# Fitting a minibinder to a rhodanese-related sulfurtransferase

How does a small helical protein hold on to a surface where charged and oily groups lie close together? Charges need partners to make up for the water they lose, while hydrocarbon needs a close fit. That is the problem posed by this site on a rhodanese-related sulfurtransferase from Bacteroidota. The structures and binding effects that follow, however plausible, are computed and have not been measured.

Target sequence: MKKIITIFLLSFSAGTALHAQQMYVQTHSDKIAVTPAIEKKLLNDIAQGKAYLVDVRTPEEYNLKHLKYAANINIKSADFADQVKKLDKNKQVYLYCHSGNRSGRAADSLQTLGYHLSYNIGALDSLTKAGFPVQ

Starting binder, 84 residues: SYKEYLQSIYGSSYEDEDEASDFVALMRKYAQQGSEQALQQAEELLKKIEAKDPEFAQKAKNFMDYVKKNAGSEEFLKEVKKNQ

Folding the sequences together gives this model.
Amino acid sequence: MKKIITIFLLSFSAGTALHAQQMYVQTHSDKIAVTPAIEKKLLNDIAQGKAYLVDVRTPEEYNLKHLKYAANINIKSADFADQVKKLDKNKQVYLYCHSGNRSGRAADSLQTLGYHLSYNIGALDSLTKAGFPVQ
Amino acid sequence: SYKEYLQSIYGSSYEDEDEASDFVALMRKYAQQGSEQALQQAEELLKKIEAKDPEFAQKAKNFMDYVKKNAGSEEFLKEVKKNQ
Repeated sequence: MKKIITIFLLSFSAGTALHAQQMYVQTHSDKIAVTPAIEKKLLNDIAQGKAYLVDVRTPEEYNLKHLKYAANINIKSADFADQVKKLDKNKQVYLYCHSGNRSGRAADSLQTLGYHLSYNIGALDSLTKAGFPVQ
Repeated sequence: SYKEYLQSIYGSSYEDEDEASDFVALMRKYAQQGSEQALQQAEELLKKIEAKDPEFAQKAKNFMDYVKKNAGSEEFLKEVKKNQ
């Protein structure tokens, strides 16, 4: 079964059709809005190695700027699934990208791979504004 | 420099992130492997980008021209590897 829903092309008005292919709707996974209340715990867990922070952008994007402690696992890589399978299924996986779209695709893929503690936490710039350290 | 061109591309507001990252990946493949097929695919993608956003297309074209000018240089290849 396809993981990517193509309904964007069929349901949009003419004004929004230009962007329909860029949008992905998560179907199998959770999206977490990182609030101040949960940010401290997320950062502590990530810093201690109790949870994974994963940047699903390209290596070029990652090397220019990324969140501290983030590993790069490019959603567009042919070996994405193989890299993900090295992660401990019992640990939480927090996924981000540039806009939250690629990380939504990644979160659904991880759920299909049995990583049920995987969460889309959205966009790099939003997380930076929330106080995540950058390097 | 190569890094400055990457900053120009990824610092833009171009809405199709997949096209931007695909374009950079095609240019990297050309730079590292001399793949004329990758360059042709990048040129085709650039036409598609130009139809959507001519301002971003100019940034992408400037990057393509830079890579084409410097292709074959060992110093340039080291810079490409450092920033991938």

Every mutation is in the binder. Each design is compared with the parent sequence, meaning the best one so far.

## Helices 1 and 2 and the loop between them

Problem: Are E to V at position 17 and R to V at position 28, made together, favourable for binding?

Solution: No, they are predicted to be very unfavourable. In helix 2, E17 packs against target H98, hydrogen-bonds to S99 and forms a salt bridge with R102, while R28 pairs with target E60. Valine can make neither ionic link, and the variant cannot be placed reliably. We cannot divide the blame between the mutations.

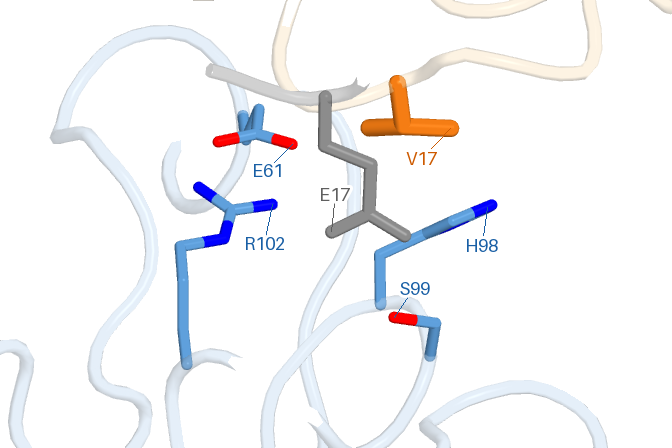
E to V at position 17 near target H98, S99 and R102, with the old side chain gray, the new one orange and target residues blue. Dashes in these pictures mark polar contacts in a single prediction; the text counts only contacts that most of the models share.

Problem: Which binds more strongly, the parent sequence or a design with Y to F at position 10?

Solution: Neither; the predictions look equivalent, so Y10 stays. Both rings pack from helix 1 against target E61 and L64, which suggests that the hydroxyl adds little here.

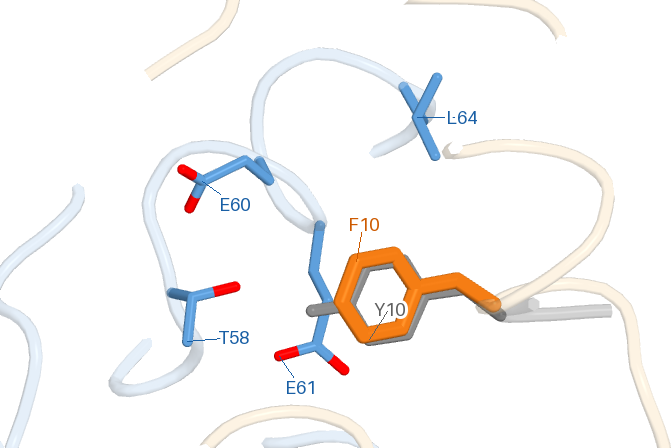
Y to F at position 10, with target T58, E60, E61 and L64.

Problem: Does E to N at position 15 give a stronger or weaker binder?

Solution: Weaker, by prediction. E15, in the loop, hydrogen-bonds to target H19. Asparagine is shorter and uncharged, but the variant's placement is too uncertain to show which difference matters.

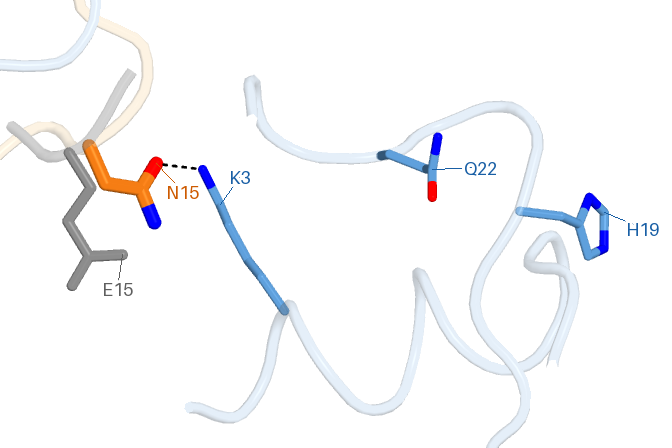
E to N at position 15, with target K3, H19 and Q22.

## The C-terminal region and the loops

Problem: What does N to L at position 83 do to the interaction?

Solution: It tightens the modelled interaction and enters the parent sequence. N83, in helix 5, only grazes target P59, E60 and N63. L83 packs against N63 and L64, and backbone hydrogen bonds form with E60 and N63. Although binder Y10 loses touch with L64, a nonpolar side chain probably seats this helix better.

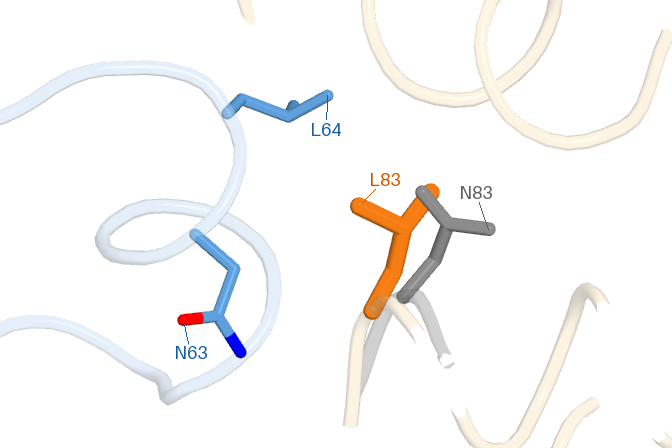
N to L at position 83, with target N63 and L64.

Problem: Does S to N at position 73 weaken or strengthen the grip?

Solution: The predicted grip is essentially unchanged, and S73 stays. Neither residue makes lasting contact with the target from this loop.

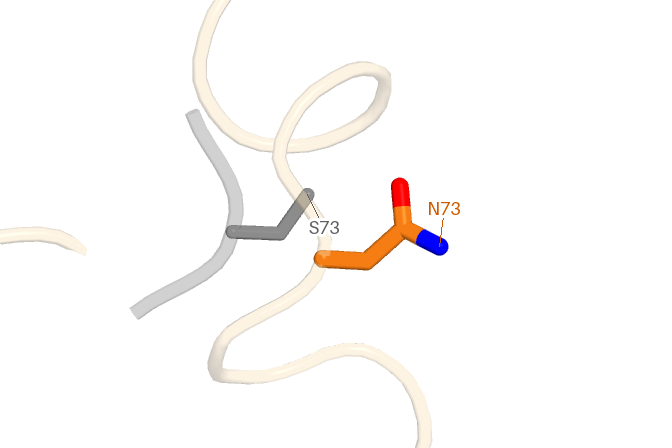
S to N at position 73, with no target residue near enough to draw.

Problem: Is E to D at position 15 a favourable change?

Solution: No, it is computed to be unfavourable. In the current parent, E15 only brushes target H19 and A20, and D15 makes no persistent contact. Keeping the charge is apparently not enough, although so faint a contact explains little.

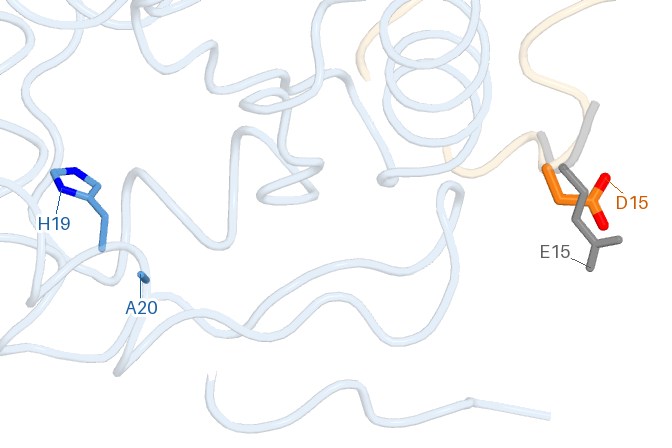
E to D at position 15, with target H19 and A20.

Problem: How does a design with R to Y at position 28 and Q to Y at position 84 rank against the parent?

Solution: It is predicted to bind more strongly, and both mutations carry forward. Position 28 gives up its salt bridge to target E60. Position 84, at the tip of the chain, trades a backbone hydrogen bond to target N63 for packing against E60. Binder Y10 also gains packing and a hydrogen bond with E60, while L83 stops packing against N63. The new arrangement around E60 may outweigh the lost ion pair, but neither mutation can be credited alone.

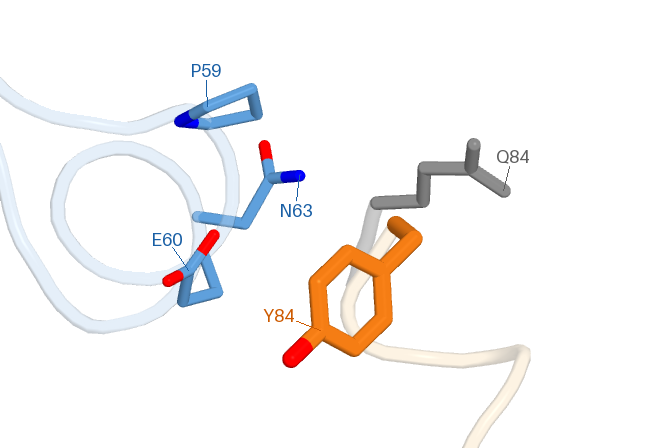
Q to Y at position 84, with target P59, E60 and N63.

Problem: Would you call the binder stronger or weaker after L to M at position 83?

Solution: Stronger, as modelled, so M83 joins the parent sequence. It keeps leucine's packing against target L64 and the backbone hydrogen bond to N63, and restores packing against N63. A longer, flexible side chain plausibly reaches both neighbours more easily.

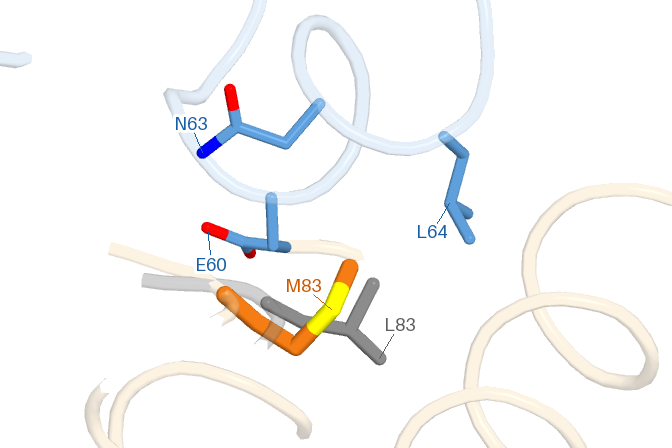
L to M at position 83, with target E60, N63 and L64.

Problem: What happens to the interaction with Y to R at position 84?

Solution: Nothing notable is predicted, and Y84 stays. Arginine still packs against target E60 and adds a salt bridge, while binder M83 gains a backbone hydrogen bond to E60. Binder Y10, however, loses its contacts with that glutamate, so gains and losses may cancel.

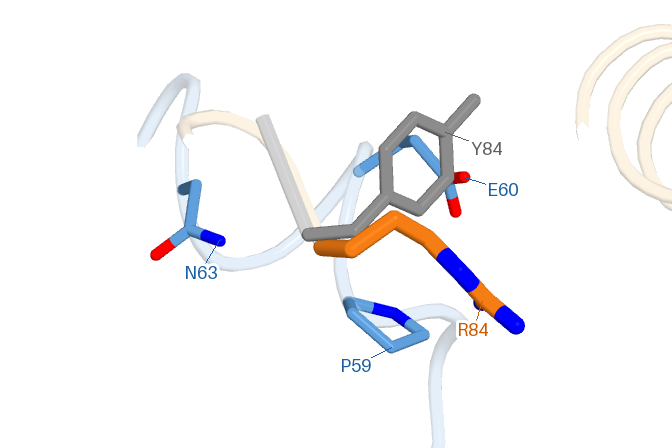
Y to R at position 84, with target P59, E60 and N63.

## Helix 2, helix 3 and the tip of the chain

Problem: Is the grip strengthened or weakened by D to R at position 18?

Solution: The predicted grip weakens sharply. D18, in helix 2, forms salt bridges with target K76 and R105 and a backbone hydrogen bond with K76. No dependable pose emerges for the variant, but a positive charge facing these basic residues would probably replace attraction with repulsion.

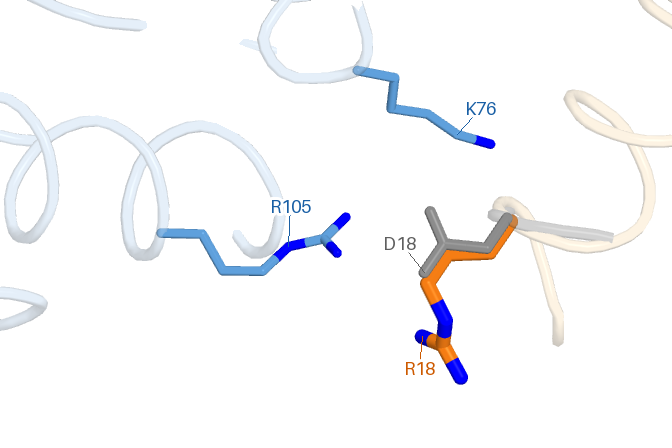
D to R at position 18, with the variant laid onto the earlier design's pose beside target K76 and R105.

Problem: Does S to A at position 21 favour binding?

Solution: Yes, the prediction is favourable, and A21 is kept. Serine hydrogen-bonds to target K76, whereas alanine packs against it. Binder Y84 gains packing with target P59 and a backbone hydrogen bond to N63, while Y10 loses its E60 contacts and D18 its backbone bond to K76. Alanine favours helices and suits lysine's hydrocarbon stem, and either property might help.

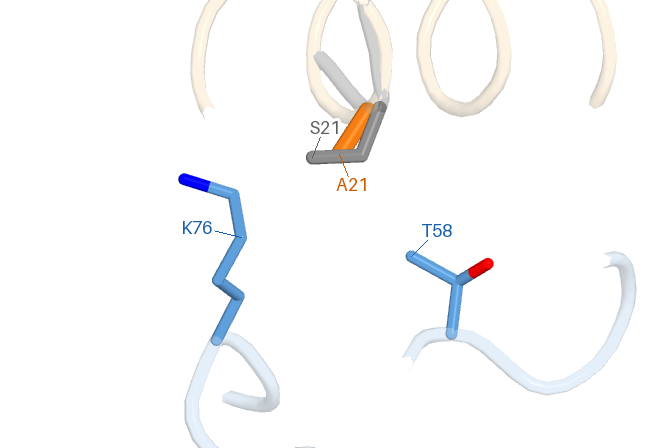
S to A at position 21, with the old binder laid onto the new pose beside target T58 and K76.

Problem: Which binds more strongly, the parent or a design with K to R at position 52 and Y to F at position 84?

Solution: The parent, by a wide predicted margin. K52, in helix 3, has no stable target contact, while Y84 packs against target P59 and E60 and makes a backbone hydrogen bond to N63. Both mutations look conservative, yet the variant has no trustworthy placement. The contacts do not explain this, and neither mutation is tested alone.

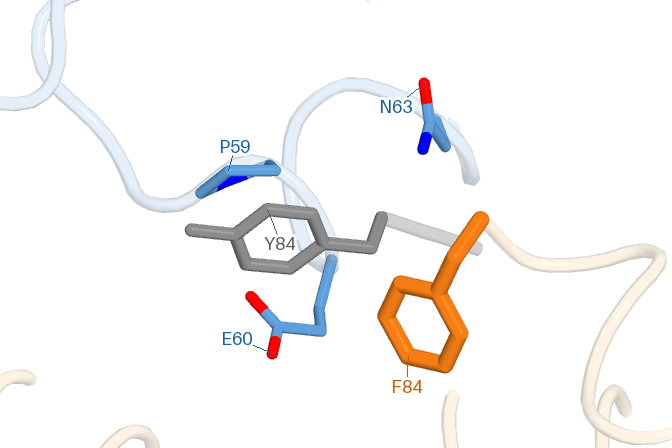
Y to F at position 84, with target P59, E60 and N63.

Problem: Do D to Y at position 18 and D to Q at position 22 make a stronger or weaker binder?

Solution: Much weaker, in the prediction, and its pose is uncertain. D18 pairs with target K76 and R105, and D22 with K76. Neutral replacements cannot form these salt bridges. That fits a need for negative charge here, though it does not isolate the role of D22.

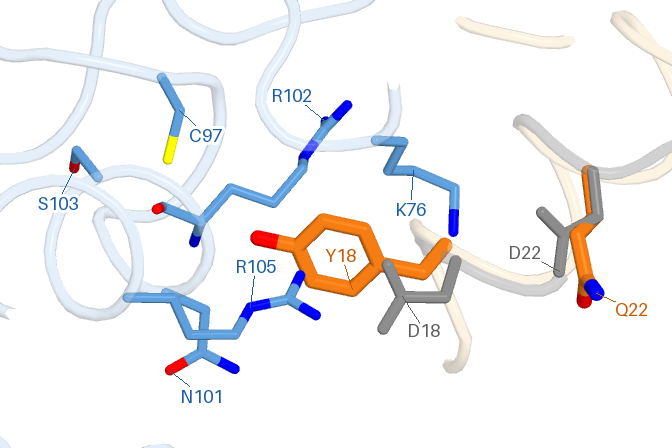
D to Y at position 18 and D to Q at position 22, laid onto the earlier design's pose near target K76, R102 and R105.

## Around target E60, L64 and H19

Problem: What does Y to R at position 10 do to the interaction?

Solution: It greatly loosens the modelled interaction, leaving no convincing pose. Y10 packs against target E61 and L64. Since phenylalanine serves about as well in an earlier parent, the ring seems to supply something that a flexible cation cannot, even beside a glutamate.

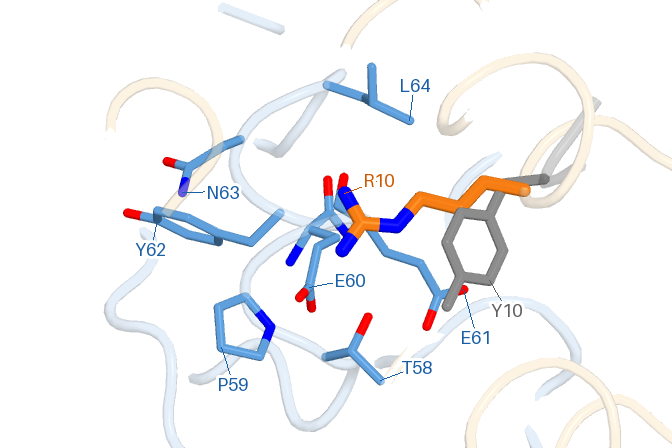
Y to R at position 10, laid onto the earlier design's pose near target E60, E61 and L64.

Problem: Does V to I at position 24 strengthen or weaken the grip?

Solution: It is predicted to weaken it severely. Both residues pack from helix 2 against target E60. With isoleucine, binder Y10 regains its E60 contacts, but L6 loses target L64 and Y84 loses target P59. The extra carbon may push neighbouring surfaces out of fit.

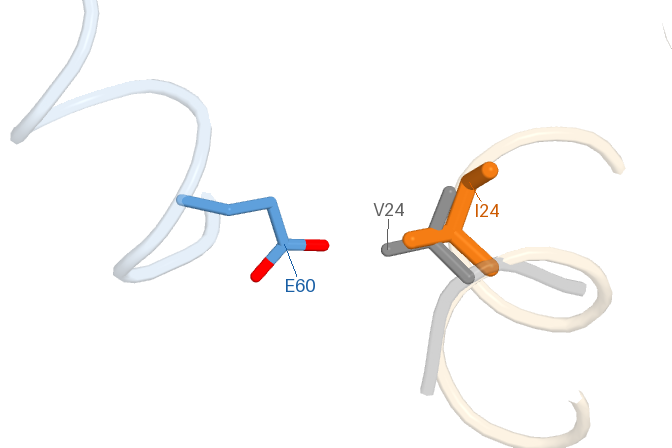
V to I at position 24, with target E60.

Problem: Is E to P at position 15 favourable?

Solution: No, the computed effect is unfavourable. The glancing contact of E15 with target H19 disappears. Binder Y84 loses its contacts with target P59 and N63, while Y10 gains contacts with E60. All three replacements of E15 fare worse, perhaps through effects on the loop, but the contacts give no firm reason.

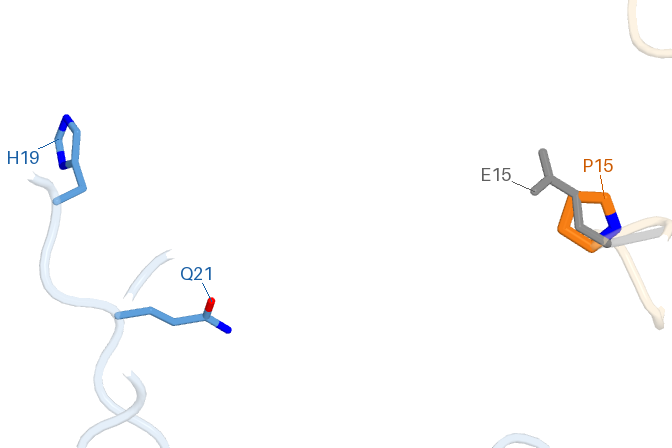
E to P at position 15, with target H19 and Q21.

Problem: How does L to T at position 6 rank against the parent?

Solution: The parent is expected to bind far more strongly. L6 packs from helix 1 against target E60 and L64. The variant cannot be positioned with confidence; threonine, shorter, polar and branched near the backbone, probably fills that space poorly.

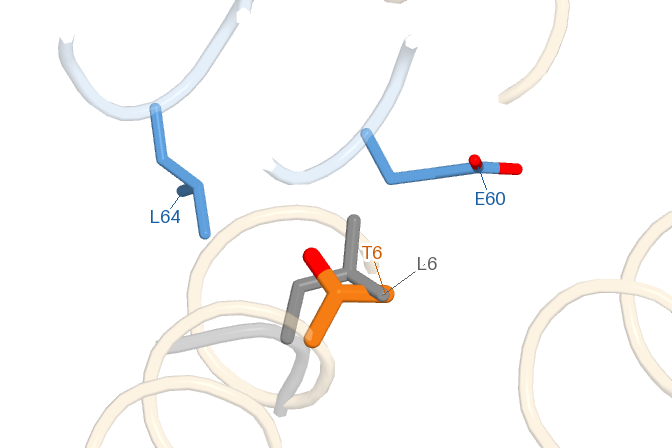
L to T at position 6, laid onto the earlier design's pose beside target E60 and L64.

Problem: With L to I at position 6, is the binder stronger or weaker?

Solution: Weaker by prediction, though less so than with threonine. Isoleucine still packs against target E60 and L64, and binder M83 and Y84 gain contacts with E60. But Y10 loses L64, and Y84 loses its backbone bond to target N63. Leucine's shape seems to matter as well as its oiliness.

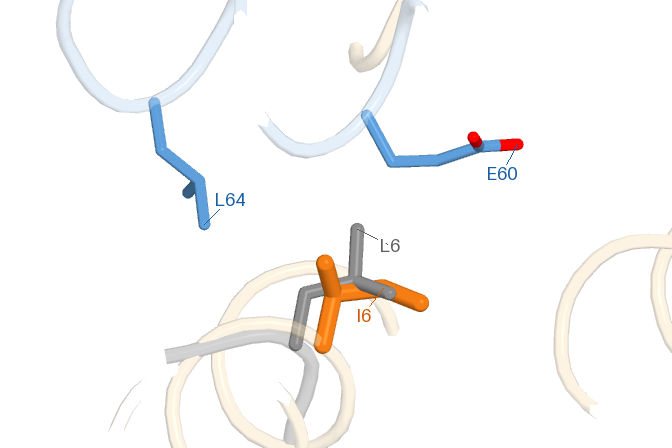
L to I at position 6, with target E60 and L64.

Problem: What does Y to L at position 28 do to the interaction?

Solution: It loosens it greatly, according to the prediction. Y28 scarcely meets target E60, whereas L28 packs against it, and binder V24 loses its own contact there. Leucine may disturb a better fit, though these contacts hardly account for so large a loss.

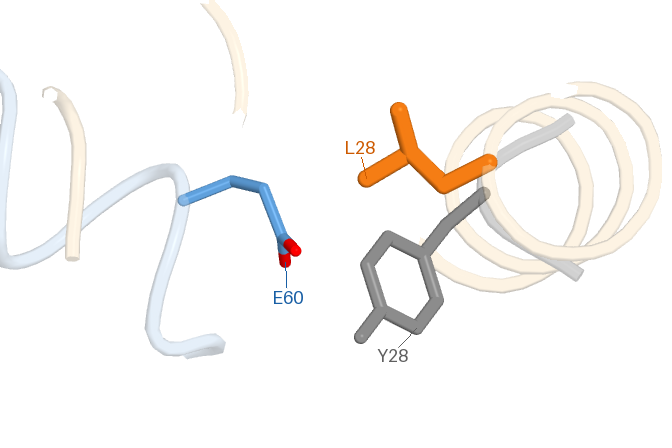
Y to L at position 28, with target E60.

## What this target wants from a binder

The best design carries S to A at position 21, R to Y at position 28, N to M at position 83 and Q to Y at position 84. It is predicted to bind far better than the start, with a confidently modelled interface.

Final sequence: SYKEYLQSIYGSSYEDEDEAADFVALMYKYAQQGSEQALQQAEELLKKIEAKDPEFAQKAKNFMDYVKKNAGSEEFLKEVKKMY

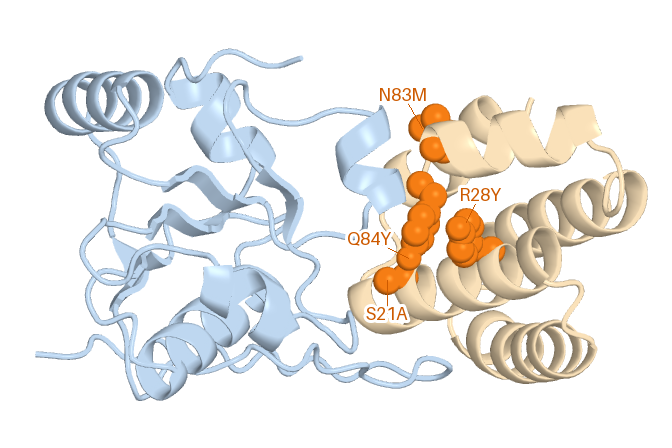
The final complex, with the target pale blue, the binder pale orange and side chains that differ from the start as orange spheres.

Facing the target's basic K76, R102 and R105, the predictions favor keeping binder E17, D18 and D22 acidic, although only position 18 is tested alone. Beside them, alanine at position 21 is preferred to serine.

Across target P59, E60, E61, N63 and L64, the predictions favor closely fitted packing: leucine at binder position 6, an aromatic ring at 10, valine at 24 and methionine at 83, with K3 and Q7 also resting against L64. Tyrosines at 28 and 84 help as a pair, and arginine does about as well at 84. Glutamate remains the choice at 15.

The changes to avoid, on these predictions, are positive charge at binder positions 10 or 18, stripping the acids from helix 2, threonine or isoleucine at 6, isoleucine at 24 and leucine at 28. Around target E60, fit appears to count for more than an added salt bridge.